A helical minibinder against the mercuric resistance operon regulatory protein

The binder covers a mostly helical surface of the mercuric resistance operon regulatory protein from Pseudomonadota, where aromatic and aliphatic side chains lie among arginines. All structures and binding changes here come from computation, not laboratory measurement.

Target: MPPFLPCRGAGRLTYRFRTIVRNQEEKMLTIGKLAQAGGVGVETVRFYQRRNLLGTPSRDGGIRRYDTEDVRRLRFIRKAQHAGFTLEEIRELIELDSGHDHHRAREMAETRLTKLDEQIAELQRAKQSLQRLATECAAGKSGSCPILDAFEV

Starting binder: DEDELAERLFQLFMRFEDSTNPVTRARAARKFEKVYRKFKKYAKDEEDKEQAERFREKIKEKLQ

The two are predicted to dock like this:
């Protein structure tokens, strides 16, 4: 369940309660296992902790242990970075989730979507230009290659 | 300023780690080294220095 979508009815409460009880009883992840679950190295997890994007649990018994909520947070951070959010924007999104301010979170997402649309349009134009050059290169038999000429090779 | 350089180093490290394109990886590694030299001039926090060093060592390890 994504952190920004409201749950309707009893399903959210039932899911959240069951998840908390089960995970606290069954899973005690090391930092290495947390990093693996998020598809990153331990050094990345530690960087997120230093930037206050992930918690640093107490070291009772000399070992720091992580739960499923830490995994969800790490995966959220990674997904948001892939979508183009900065670390500061991600910090704001995490704070808004805690306060249930869906209006501000939607505004941030809409701004990001606009920037993504601009990037997609730019890539589409570049793709179309290259397709045209490739077609011209295939039609020509002599002289310089239009692709190489366009890149000044 | 120190925090901005540390974040820049992180961004370059992740670009290196996330890329399978050798040209992109080599360019990210070169930019990382450039920013790392500037970071070393200004860095005062020992944990930030250790973190940056760990990123640098991982890049070196993966460049063969």

The starting binder is the current lead until a candidate surpasses it. Mutations are always in the binder, whose first and third helices face the target.

We begin with Glu7Asp/Phe10Tyr/Glu47Met. In the first helix, Glu7 touches target Leu87, and Phe10 rests against target Thr44, Phe47, Tyr48 and Leu87. In the third, Glu47 forms a salt bridge with target Arg50. Following these mutations, the complex shows greatly impaired predicted binding. No reliable pose emerges, so the cause is unclear.

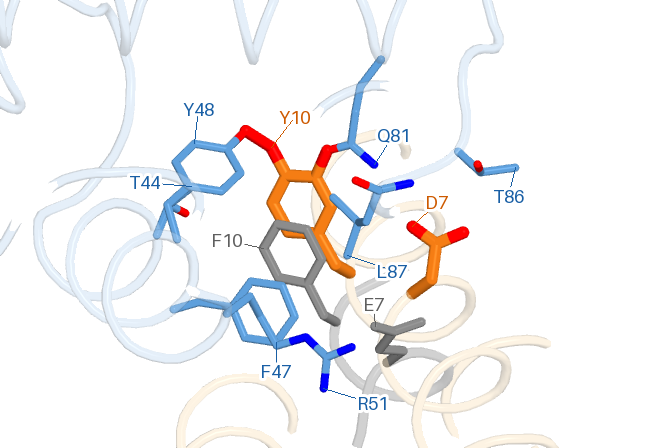
Phe10Tyr and Glu7Asp near target Phe47, Tyr48 and Leu87, with old side chains gray, new ones orange and target residues blue. Throughout, dashed lines are the polar contacts of just the one model drawn; some don't hold up in repeat predictions, and the text doesn't count them.

Met14Ala/Asp45Asn/Asp48Glu alters first-helix Met14, which touches target Thr44, and loop Asp45 and third-helix Asp48, which both pair with target Arg50. As a result, predicted affinity falls. The placement is uncertain, though less packing and one less negative charge could contribute.

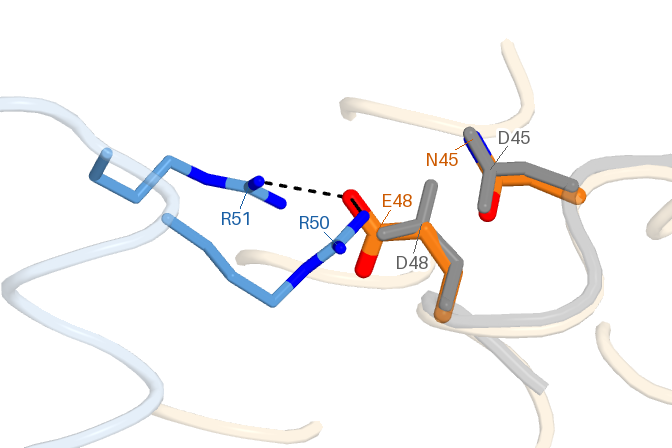
Asp48Glu and Asp45Asn beside target Arg50 and Arg51.

Phe10Leu/Glu47Ile/Phe55Tyr/Lys58Asn revisits Phe10 and Glu47. Further along the third helix, Phe55 lies against target Glu43 and Phe47, while Lys58 grazes target Glu43. For this variant, binding probably deteriorates sharply. Without a dependable pose, the four effects cannot be separated.

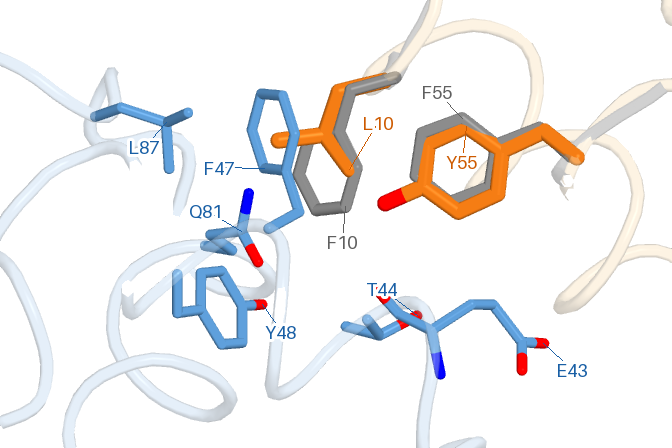
Phe10Leu and Phe55Tyr, overlaid on the earlier pose, near target Glu43 and Phe47.

Phe10Leu/Glu47Asp shrinks both the ring on the target's hydrophobic patch and an acid paired with target Arg50. Predicted binding afterwards is weaker. Leu10 keeps target Phe47 and Tyr48 but loses Thr44 and Leu87, and Asp47 touches target Arg50 without a salt bridge. Reduced reach may outweigh a new bridge from binder Asp48 to target Arg51.

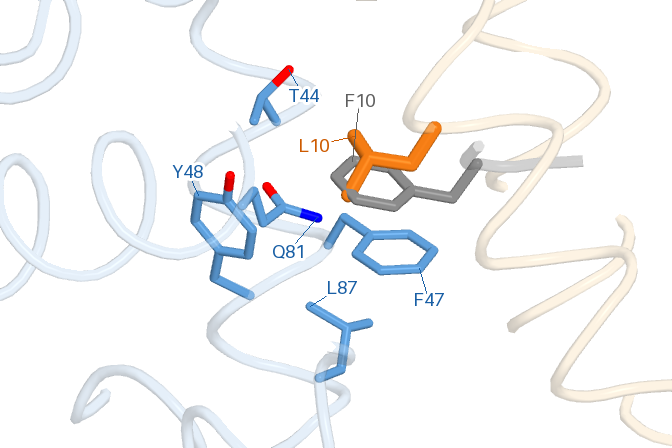
Phe10Leu beside target Thr44, Phe47, Tyr48 and Leu87.

Asp45Glu/Asp48Asn/Gln51Ile changes two partners of target Arg50, plus third-helix Gln51, which touches target Phe47 and hydrogen-bonds to the target backbone at Glu43. Following this, the modelled complex shows impaired binding. Glu45 keeps its bridge and Ile51 lies against target Arg46 and Phe47, but Asn48 only hydrogen-bonds to target Arg50, and binder Glu47 loses its bridge. Poorer charge pairing there may be responsible, despite new bridges elsewhere.

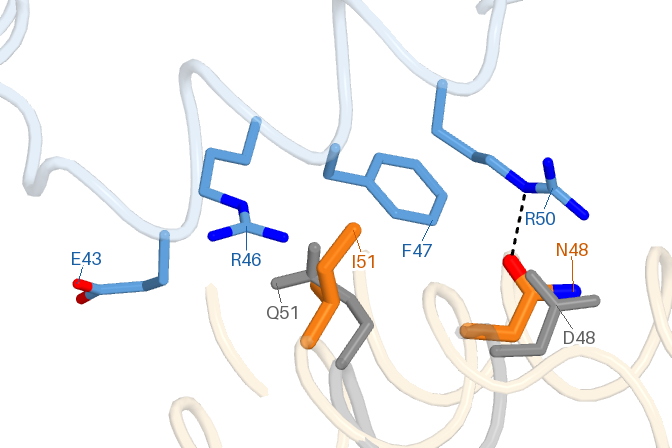
Gln51Ile and Asp48Asn near target Arg46, Phe47 and Arg50.

Asp3Ile/Gln51Glu replaces first-helix Asp3, which pairs with target Arg51, and gives Gln51, beside target Phe47, a charge. As a result, predicted affinity is gained. Ile3 makes no lasting contact, but Glu51 stays on target Phe47 and bridges to target Arg50 and Arg51. An acid reaching both arginines plausibly helps, although neither mutation is tested alone. This becomes the current lead.

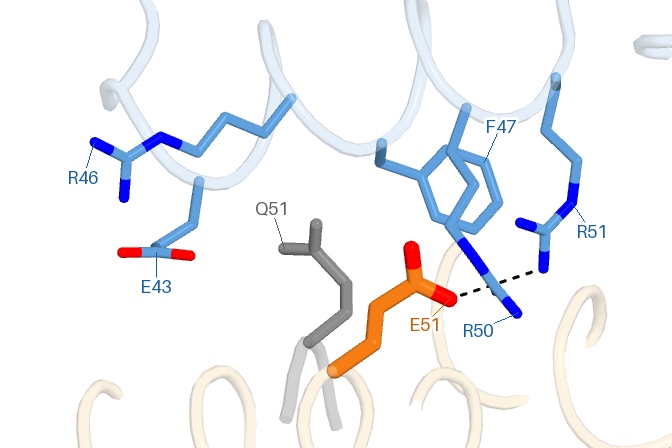
Gln51Glu near target Phe47, Arg50 and Arg51.

Phe10Val/Glu47Asp/Arg54Glu alters Phe10 on the hydrophobic patch, Glu47 at target Arg50, and third-helix Arg54, which touches target Glu43. For this variant, binding probably deteriorates greatly. No trustworthy pose results, but valine covers less surface, and Glu54 might repel target Glu43.

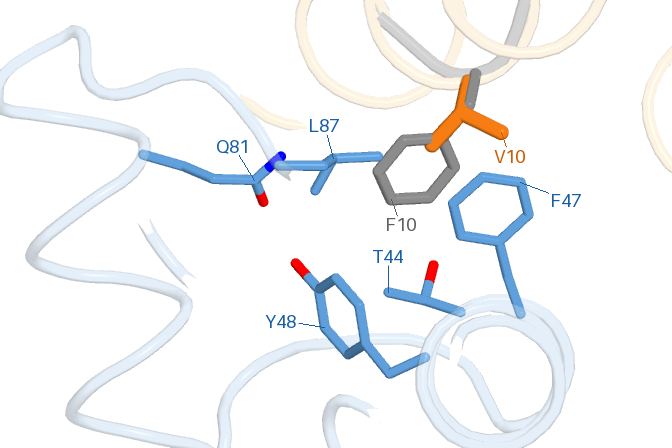
Phe10Val, overlaid on the earlier pose, near target Phe47 and Tyr48.

Glu7Leu/Phe10Met/Phe13Gln changes three first-helix residues: Glu7 at target Leu87, Phe10 on the patch, and Phe13, which brushes target Thr44. Binding afterwards is predicted to be much weaker. The binder has no clear placement, leaving the loss unexplained.

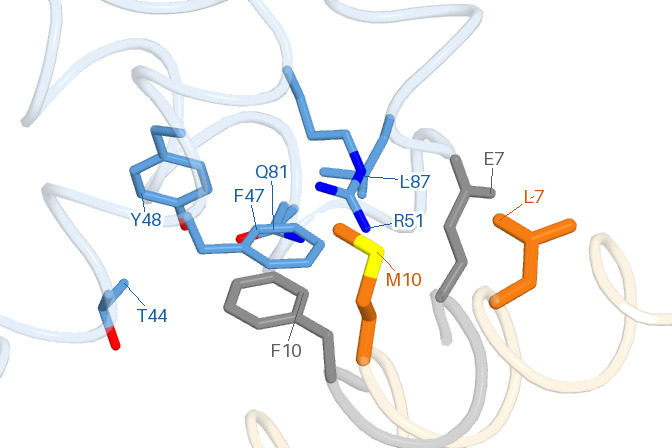
Phe10Met and Glu7Leu, overlaid on the earlier pose, near target Phe47 and Leu87.

Glu7Trp/Asp18Gln replaces Glu7 at target Leu87 and first-helix Asp18, which bridges to target Arg78 and hydrogen-bonds to target His82. Following this, the complex shows severely impaired predicted binding. The pose is unreliable, though removing two acids could be costly against an arginine-rich surface.

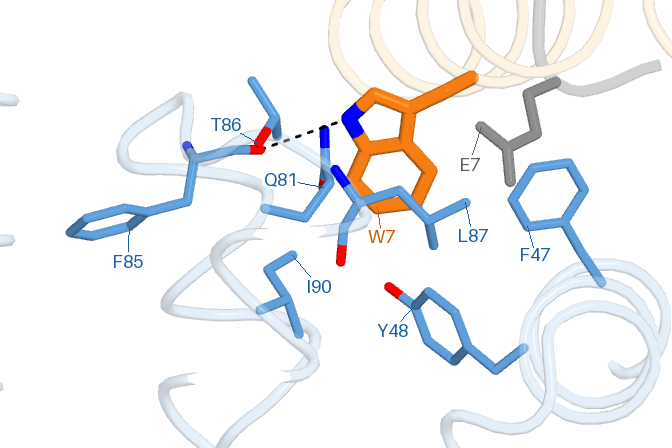
Glu7Trp near target Phe47, Tyr48 and Leu87.

Ala6Pro/Phe10Leu/Phe13Tyr/Arg54Tyr alters first-helix Ala6, which grazes target Phe47 and Arg51, along with Phe10 on the patch, Phe13 near target Thr44 and Arg54 at target Glu43. As a result, much predicted affinity is lost. No convincing pose forms. Proline lacks a backbone hydrogen-bond donor and may disturb the helix.

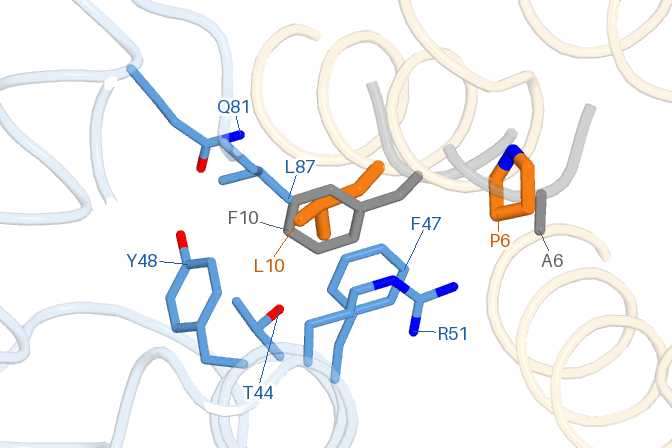
Phe10Leu and Ala6Pro near target Phe47, Tyr48 and Arg51.

Met14Phe/Val23Tyr/Asp45Glu/Arg54Met changes the residues meeting target Thr44, Arg50 and Glu43, plus second-helix Val23, which has no stable target contact. For this variant, binding probably deteriorates sharply. With the pose uncertain, no single mutation can be blamed.

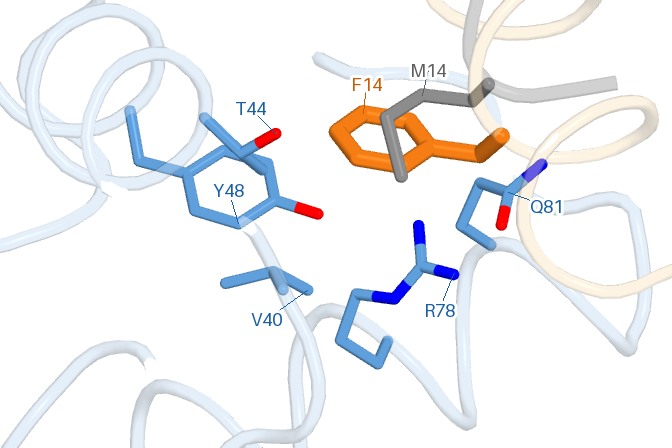
Met14Phe near target Thr44, Arg78 and Gln81.

Glu7Gln/Phe10Val/Glu47Gln/Arg54Trp replaces the charged residues at target Leu87, Arg50 and Glu43, and trims Phe10 on the patch. Predicted binding afterwards is far weaker. There is no reliable pose to inspect, but both charge pairing and packing could suffer.

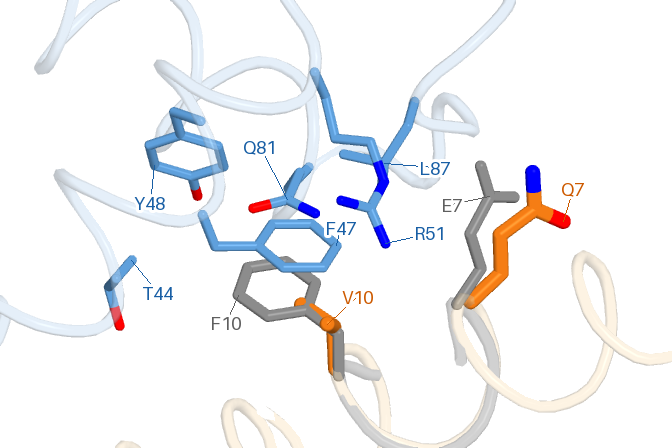
Phe10Val and Glu7Gln, overlaid on the earlier pose, near target Phe47 and Leu87.

Ala6Glu/Glu47Gln adds a charge at Ala6, on the fringe of target Phe47 and Arg51, and removes one paired with target Arg50. Following this, the modelled complex shows greatly impaired binding. Glu6 bridges to target Arg50, but Gln47 loses steady contact and binder Glu51 lets go of target Arg51. Where an acid sits seems to matter, beyond net charge.

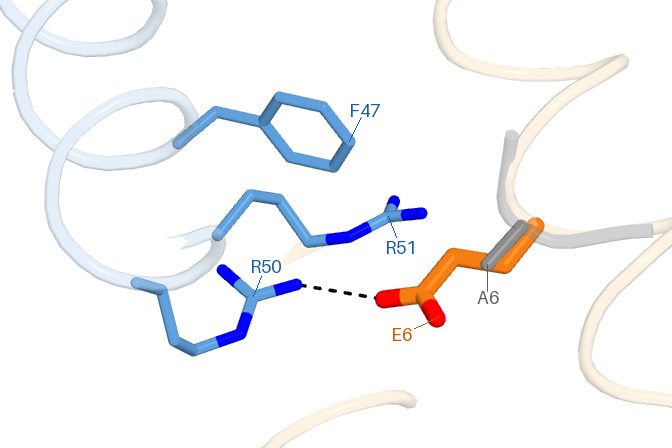
Ala6Glu beside target Phe47, Arg50 and Arg51.

Glu7Ile/Phe13Ser/Glu47Gln/Glu51Trp changes Glu7 at target Leu87, Phe13 near target Thr44, and both Glu47 and Glu51, which pair with the target's arginines. As a result, predicted affinity drops steeply. The placement is doubtful, though losing three acids is a plausible cause.

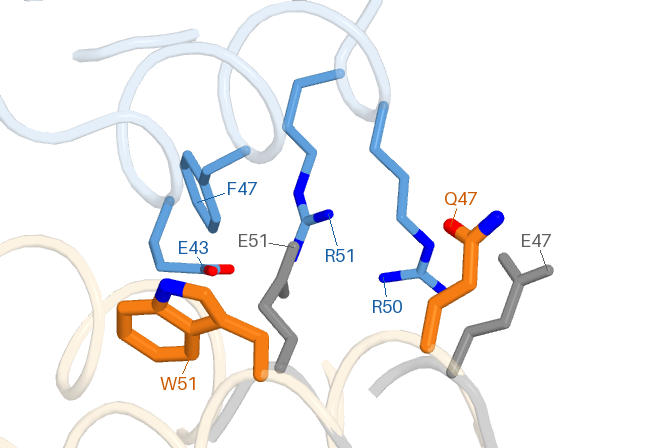
Glu51Trp and Glu47Gln, overlaid on the earlier pose, near target Arg50 and Arg51.

Glu7Asp/Phe10Ile/Asp48Val/Phe55Leu shortens Glu7 at target Leu87, replaces Asp48 at target Arg50, and removes both rings touching target Phe47. For this variant, binding probably deteriorates greatly. No dependable pose emerges, but thinner packing and a missing salt bridge could both count.

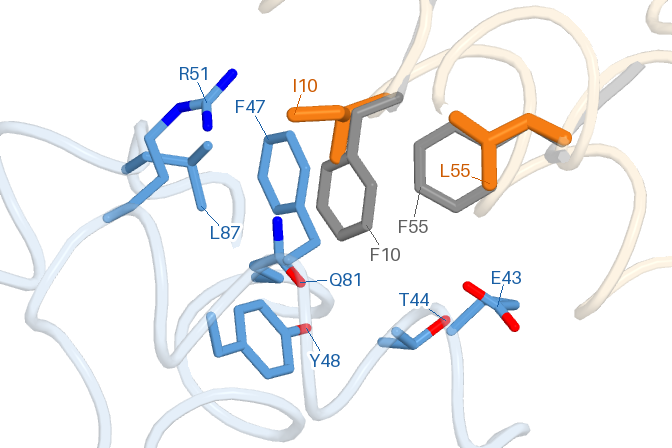
Phe10Ile and Phe55Leu, overlaid on the earlier pose, near target Phe47 and Tyr48.

Phe10Gln/Arg25Val/Glu47Asp alters Phe10 on the patch, Glu47 at target Arg50, and second-helix Arg25, which makes no lasting target contact. Predicted binding afterwards is stronger. Gln10 lies against target Phe47 and hydrogen-bonds to target Gln81, while Val25 stays clear and Asp47 only grazes target Arg50. Binder Met14 moves from target Thr44 to Gln81 and His82, and binder Glu7 hydrogen-bonds to the target backbone at Leu87. Glutamine's amide may support this shifted fit, though its effect is not isolated. All three mutations enter the current lead.

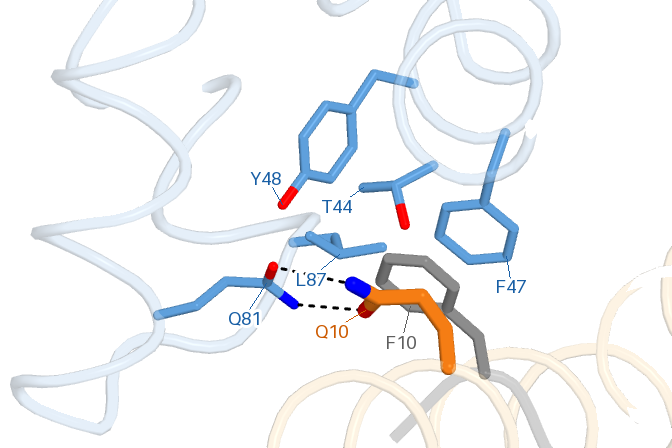
Phe10Gln near target Phe47, Tyr48 and Gln81.

Arg8Glu/Met14Phe/Glu51Thr/Phe55Trp changes first-helix Arg8, which has no steady target contact, and Met14, now on target Gln81 and His82. It also replaces Glu51, at target Phe47, Arg50 and Arg51, and Phe55, at target Glu43, Thr44 and Phe47. Following these mutations, the complex shows improved predicted binding, and this becomes the current lead.

Glu8 stays clear, while Phe14 extends its packing to target Arg78. Thr51 touches target Glu43 and Phe47 and hydrogen-bonds to target Arg50, so an acid is not essential here. Trp55 stays on target Phe47 and hydrogen-bonds to target Thr44. Binder Ile3 and Glu7 settle against target Arg51, and binder Ala6 against target Phe47. Broader packing may explain the gain. Met14Phe also appears in an earlier unfavorable combination, so context probably matters.

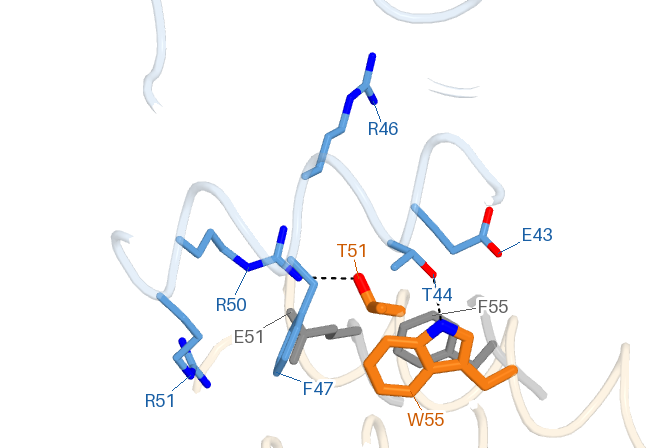
Glu51Thr and Phe55Trp near target Glu43, Thr44, Phe47 and Arg50.

The best design overall carries Asp3Ile/Arg8Glu/Phe10Gln/Met14Phe/Arg25Val/Glu47Asp/Glu51Thr/Phe55Trp. It has a confidently modelled interface and is predicted to bind far better than the starting binder.

Final binder: DEIELAEELQQLFFRFEDSTNPVTVARAARKFEKVYRKFKKYAKDEDDKETAERWREKIKEKLQ

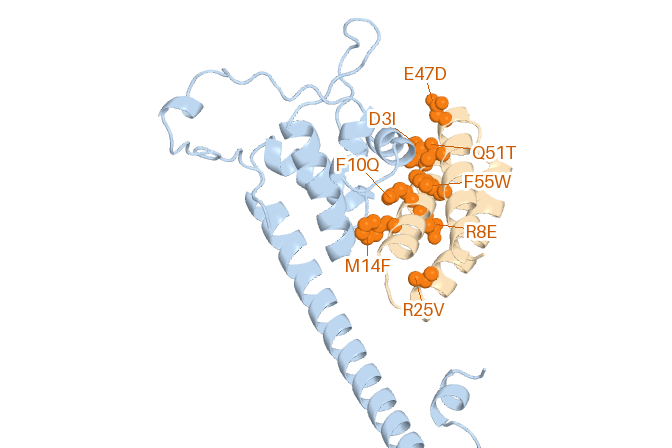
The final complex, with the target pale blue, the binder pale orange and side chains that differ from the start as orange spheres.

The predictions favor surrounding target Phe47 with side chains that pack, several of which also hydrogen-bond. On the binder, these include a small Ala6, Gln10 reaching target Tyr48 and Gln81, Thr51 reaching target Arg50, and Trp55 reaching target Thr44. Binder Gln11 meets the target backbone at Leu87, and an aromatic Phe14 covers target Arg78, Gln81 and His82.

Around this center, they favor complementary charges: binder Glu7 for target Arg51 and Arg91, binder Glu17 for target Arg78, binder Asp48 for target Arg50 and Arg51, and binder Lys58 for target Glu43. Binder Asp18 meets target His82, Asp47 meets target Arg50, and Arg54 meets target Glu43.

Candidates fare worse in the predictions when they replace Glu7, Asp48 or Arg54, neutralize position 47, put proline or glutamate at position 6, or use aliphatic residues or tyrosine at position 10. These are the binder changes to avoid, with the caution that each is seen only alongside other mutations.